User: The target is a GNAT family acetyltransferase from Nocardioides: MLVELATHENSAHAVQASTEAWRRMLAHPAVVVLIAYVGEQPVGYVSGIRQLNLWVGEDIFAMDDLYVRAKARDRGIGGRLMAALAEFAAESDLLVTWGVREDNDAGHRFYRRLGATLRTKIVASWQPHAYRAYLDARS

The starting minibinder is: SERGERLLRDFLALFRDAIEEYVAQGGDLSDPYGRIFELPSEADAVRTDFTVRPGANPDEWIVDGATFRRVRQ

Computed backbone of the complex, before any changes:
Amino acid sequence: MLVELATHENSAHAVQASTEAWRRMLAHPAVVVLIAYVGEQPVGYVSGIRQLNLWVGEDIFAMDDLYVRAKARDRGIGGRLMAALAEFAAESDLLVTWGVREDNDAGHRFYRRLGATLRTKIVASWQPHAYRAYLDARS
Amino acid sequence: SERGERLLRDFLALFRDAIEEYVAQGGDLSDPYGRIFELPSEADAVRTDFTVRPGANPDEWIVDGATFRRVRQ
Repeated sequence: MLVELATHENSAHAVQASTEAWRRMLAHPAVVVLIAYVGEQPVGYVSGIRQLNLWVGEDIFAMDDLYVRAKARDRGIGGRLMAALAEFAAESDLLVTWGVREDNDAGHRFYRRLGATLRTKIVASWQPHAYRAYLDARS
Repeated sequence: SERGERLLRDFLALFRDAIEEYVAQGGDLSDPYGRIFELPSEADAVRTDFTVRPGANPDEWIVDGATFRRVRQ
């Protein structure tokens, strides 16, 4: 097994980030988090980043997470979160993009009913230790 | 602001719960795509007959009686 913790600081940093670090990230105008409340109880959120997309040639909204607390599930909160996100996106006619797990059949059906187009692709990542190894092998 | 600080705390509590659930399901925190959470069940997705209107504050929306707030500052 490769050494994971020392080489994965960036990927683990946001998970362990302080309240101050999150305050700074959320102050960035591109970062959007919408929280759903039932009464005064927070029950879920949707998050993402408004970013320039070089292929589209305009800003898009790249959605990161859609989460509903276990006790609040099966009450349509997820759908309401997506509606709130759509209202936000409509202010600038943003294309909204996200990923969905291949094995989430319920999610696939829901997103298609919203009118989203689902397409399969392989998503790749190249960790620093791997591309550094590649570079070293060439020397 | 005080309102912004409450929203931040509420988000962080939800985010912690989401991360804990991801890890409990065997998720890999080092995966840069692993933080994409999806609807946990179809029942959350079944209803599409809702209305959206502005809330009392600029960064608020009302969807079928639930309030949605953007976290800022």

Every structure and binding outcome here comes from prediction rather than measurement.

The first mutant combines L29Q, S30P and A45E. Binder L29 rests on target V15, S30 grazes target Q127, and A45 meets target F110. How does it fare?

Model: Predicted binding is weaker, so the starting design remains the current lead. The binder shifts, and none of the new loop residues keeps a steady contact. Losing two nonpolar contacts may be the cost.

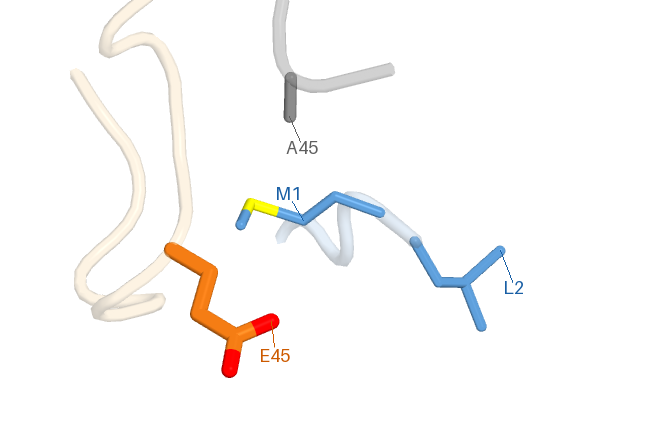
A45E near target M1 and L2 (blue), with the old side chain gray, the new one orange and the old binder overlaid on the new pose. Each close-up shows one of several predicted models, with close polar atoms joined by dashes; a bond that most other predictions lack is treated as absent in the text.

User: What about P40F? This loop proline lies against target R73.

Model: It ranks better and becomes the current lead. The phenylalanine contacts target V68, plausibly a better partner for a nonpolar side chain. Elsewhere, binder W61 picks up target A84.

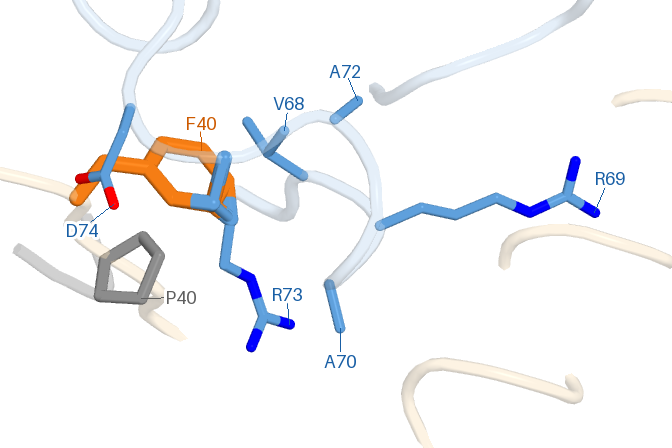
P40F near target V68 and R73, with the old binder overlaid.

User: Next are L14F and F40L. Helical L14 sits among target P42, V43, G44, Y45 and R69, while F40 touches target V68.

Model: This mutant is predicted to bind far worse and cannot be placed reliably on the target. A ring may be too bulky at position 14, but there are no dependable contacts to separate the two substitutions.

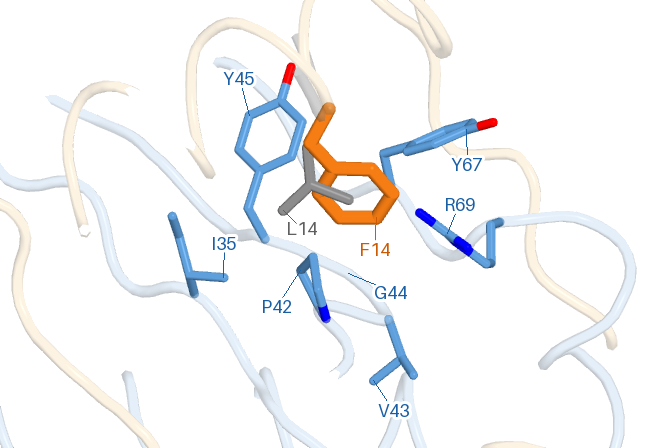
L14F among target P42, V43, G44, Y45 and R69.

User: And A45D with F50Y, both in the long loop? A45 began beside target F110, and F50 lies across target G79, R80 and A83.

Model: The calculation favors the pair, and both enter the current lead. Y50 keeps the same partners, while D45 only brushes target R113. Binder V46 gains target F110, although binder E42 loses salt bridges to target R109 and R113. The benefit may come from the loop resettling, and neither substitution can be credited alone.

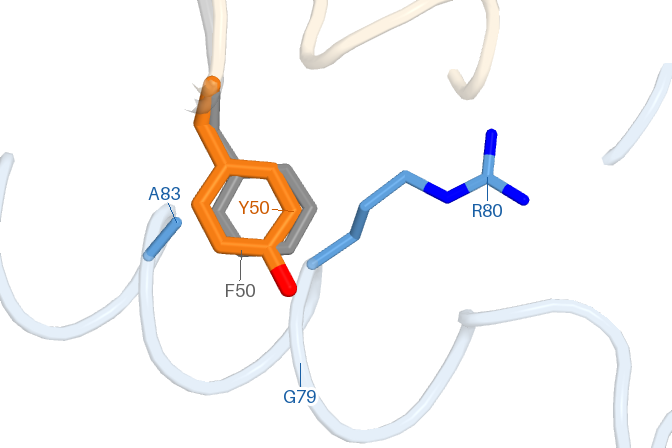
F50Y beside target G79, R80 and A83.

User: What do D10P and L39M do? Helical D10 hydrogen-bonds to target Y37 and touches target P42. L39 leans on target Y67, its backbone bonding to target V68 and R73.

Model: Predicted binding is much weaker. M39 preserves those contacts, but P10 loses target Y37. Proline is the likelier culprit, since it removes a hydrogen bond and tends to disrupt helices.

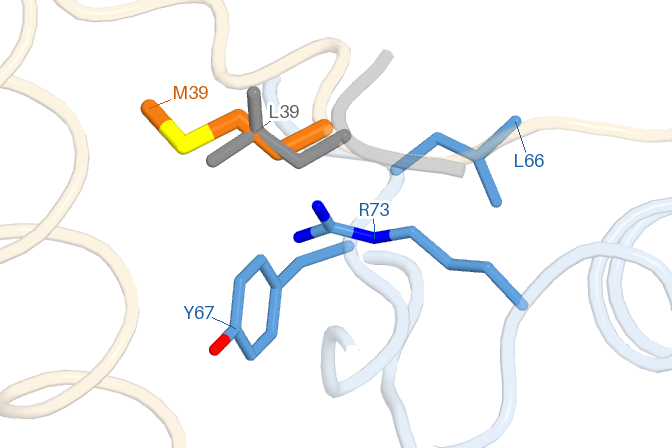
L39M beside target L66, Y67 and R73.

User: How about E20K with F68R? E20 has no stable partner, while F68, on the second strand, nestles among target A36, R80, L81 and A84.

Model: The mutant ranks far worse. R68 keeps target A84 and forms a salt bridge with target E87, but leaves the rest of the patch as the binder shifts. That largely nonpolar site probably suits a charge poorly.

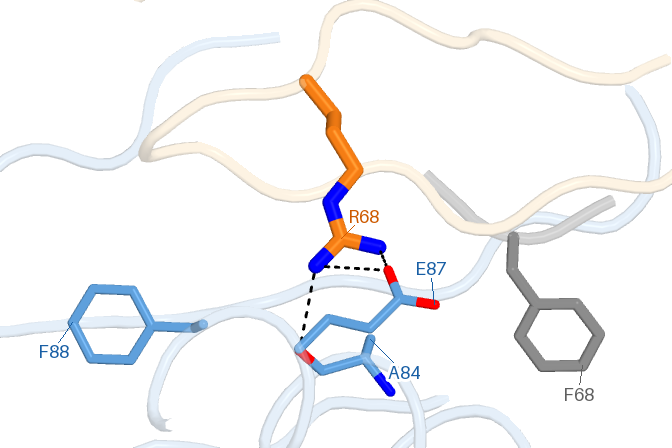
F68R near target A84, E87 and F88, with the old binder overlaid.

User: Consider E20S, R35G and Y50R. E20 lacks steady contacts, loop residue R35 skims target D64, D65 and G99, and Y50 covers target G79, R80 and A83.

Model: This is a much poorer predicted binder. S20 hardly reaches target L5, and neither G35 nor R50 holds a contact. Losing the ring likely hurts, and glycine may loosen the loop.

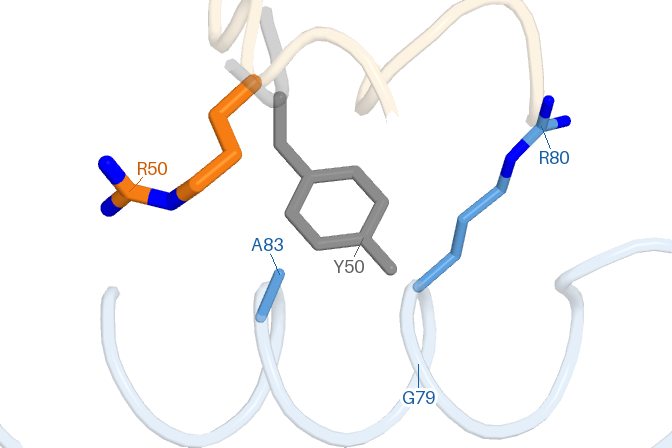
Y50R near target G79, R80 and A83.

User: What of R35E with A66G? R35 has those same light contacts, and strand residue A66 grazes target Y37 and R80.

Model: The pair is disfavored by the calculation. E35 settles against target G99, G66 no longer reaches target R80, and binder D64 loses its backbone hydrogen bond to that arginine. Repulsion from target D64 and D65, or a floppier strand, could be responsible.

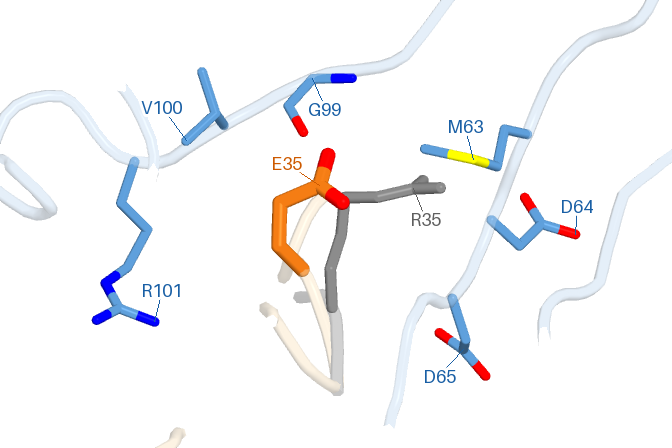
R35E near target D64, D65 and G99.

User: And A66K alone, replacing that alanine near target Y37 and R80?

Model: It is predicted to bind worse. The lysine lies against target R80, and binder V71 loses target L26. Bringing two positive charges together may outweigh the added contact.

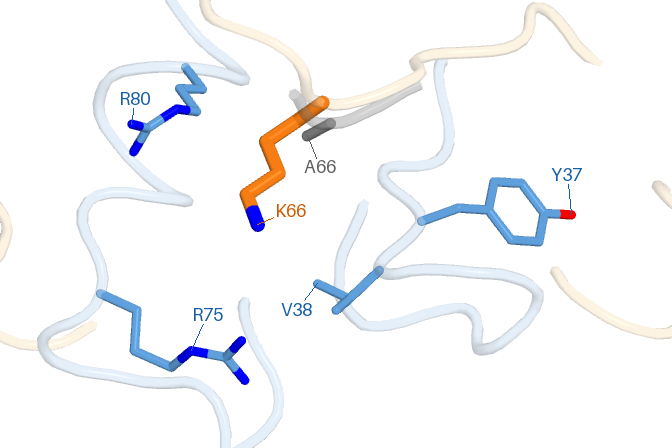
A66K beside target Y37 and R80.

User: Now take E21D, Y33K and F37K. Helical E21 pairs with target R73. In the loop, Y33 lies along target V123, A124 and S125, and F37 contacts target D64, D65, L66 and G99.

Model: Predicted binding is far weaker. D21 retains the salt bridge, but K33 keeps only target V123, and K37 now hydrogen-bonds to the target backbone at D64 and G99. The new polar bonds apparently cannot replace two aromatic surfaces.

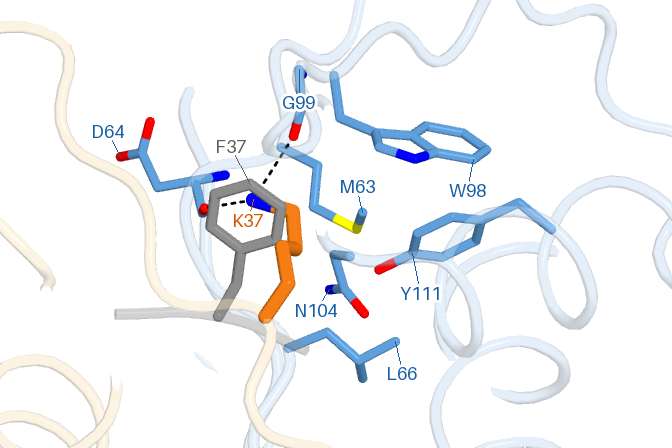
F37K among target D64, W98, G99 and N104.

User: What happens with R70I and Q73R? Strand residue R70 touches target L34 and bonds to the backbone of target P29. Terminal Q73 meets target R23 and A27.

Model: The mutant ranks worse. I70 keeps target L34 but cannot make the hydrogen bond, and the new arginine merely brushes target L26. Either loss could matter.

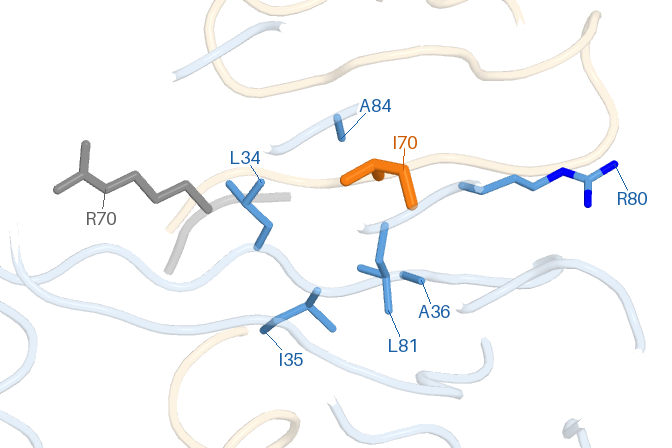
R70I near target L34 and I35, with the old binder overlaid.

User: How does W61Y do? This tryptophan, on the first strand, rests on target L34 and A84.

Model: It makes a poorer predicted binder. Tyrosine only skims target L34 and E91, suggesting that the larger ring is needed to span this surface.

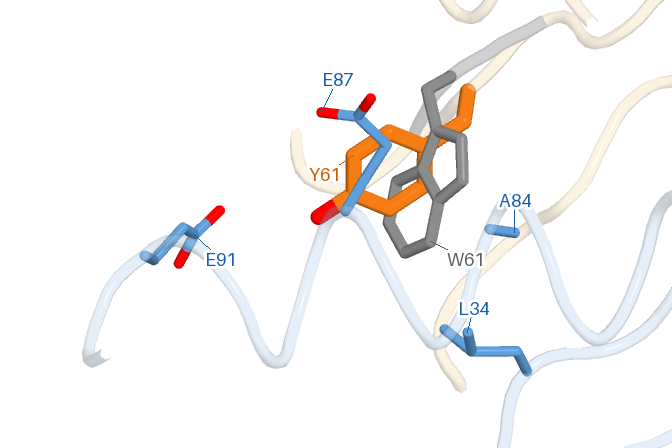
W61Y near target L34, A84 and E91.

User: And V63E with F68W? Strand residue V63 touches target R80 and A84, and F68 touches those plus target A36 and L81.

Model: Predicted binding is weaker, despite a salt bridge from E63 to target R80. W68 loses target L81 and A84, so the bigger ring may fit poorly, though its effect is not isolated.

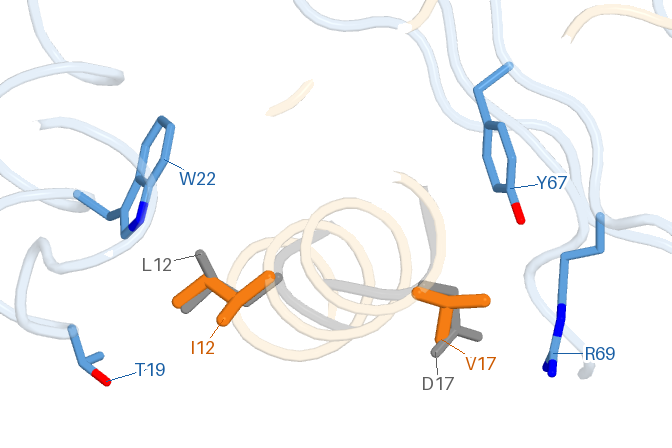
L12I and D17V near target T19, W22, Y67 and R69.

User: Before that pair in the order of mutants comes L12I with D17V, both in the helix. L12 contacts target T19 and W22, while D17 touches target Y67 and forms a salt bridge with target R69. How does it compare with the current lead?

Model: The calculation strongly disfavors it. I12 keeps both partners, whereas V17 loses the salt bridge, the likelier cause. The drop is larger than for V63E with F68W, which follows it from the same current lead and also costs binder E38 its hydrogen bond to target N104.

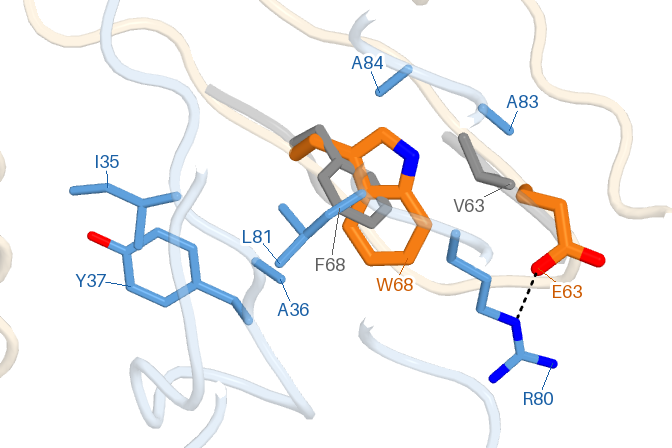
F68W and V63E near target A36, R80, L81 and A84.

User: What about I36A, E42Q and Y50L in the loop? I36 rests on target D65, E42 bonds to the backbone of target G76, and Y50 covers target G79, R80 and A83.

Model: This mutant is predicted to bind worse. Q42 moves to target A106, while A36 and L50 make only glancing contacts. The smaller side chains probably leave the loop less well seated.

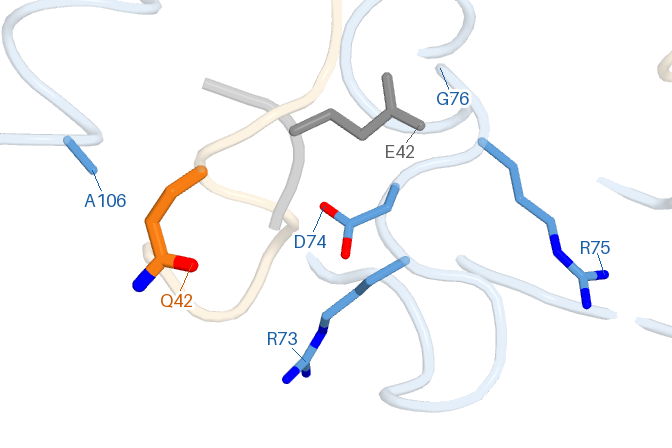
E42Q near target D74, G76 and A106.

User: Next are A13E, I36Q and F68I. Helical A13 grazes target R69, I36 touches target D65, and F68 sits among target A36, R80, L81 and A84.

Model: Predicted binding is far stronger, and all three join the current lead. I68 trades target R80 for L34, giving it wholly nonpolar partners. Q36 meets target D64, E13 still only grazes target R69, and binder Y50 gains a hydrogen bond to target R80. A better hydrophobic fit and a polar residue beside the target's aspartates may both help, but their shares are unknown.

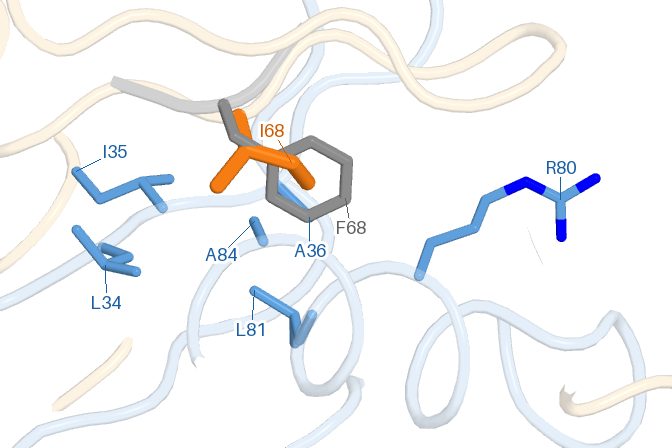
F68I among target L34, A36, L81 and A84.

User: And Q36N, shortening the glutamine that lies against target D64?

Model: It ranks worse. Asparagine makes only faint contact with target D64, D65 and G99. Since the amide is retained, reach seems to matter here.

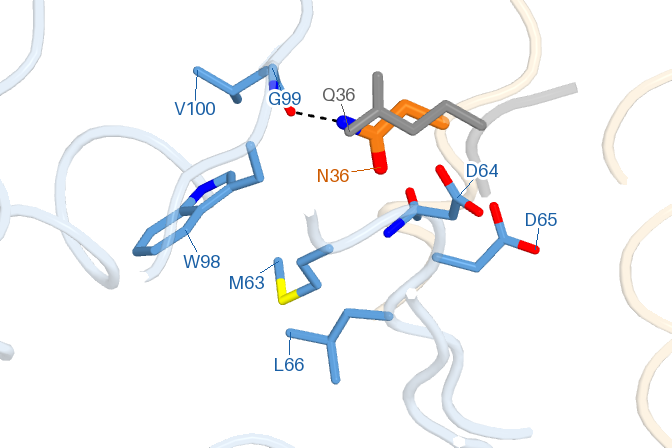
Q36N near target D64, D65 and G99.

User: Which design is best overall, and what does this target want?

Model: The best predicted binder is: SERGERLLRDFLELFRDAIEEYVAQGGDLSDPYGRQFELFSEADDVRTDYTVRPGANPDEWIVDGATIRRVRQ

It carries A13E, I36Q, P40F, A45D, F50Y and F68I, and ranks far better than the start, with a confidently modelled interface.

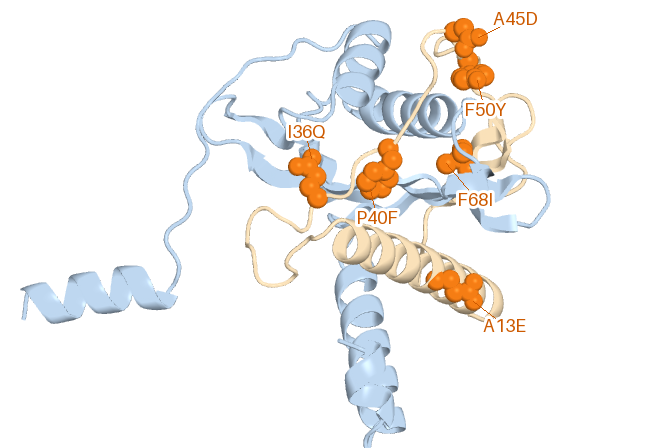
The final complex, with the target pale blue, the binder pale orange and the substituted side chains as orange spheres.

In the binder's helix, the predictions favor nonpolar F11, L12 and F15 around target W22, leucine at 14, and acidic D10, D17 and E21 facing target Y37, R69 and R73, respectively. In its strands, they favor a large ring at 61 and a compact hydrophobe at 68 against target L34 and A84, alongside backbone pairing with target V33, I35 and Y37.

In the binder's loop, they favor glutamine at 36 and aromatics at 33, 37, 40 and 50, although F40 has no steady target contact in the final model.

Single substitutions argue against shrinking binder W61 or Q36, or placing lysine at 66. Combined mutants argue, less directly, against proline in the helix, removing the acid at 17, stripping the loop of its rings, and arginine or tryptophan at 68.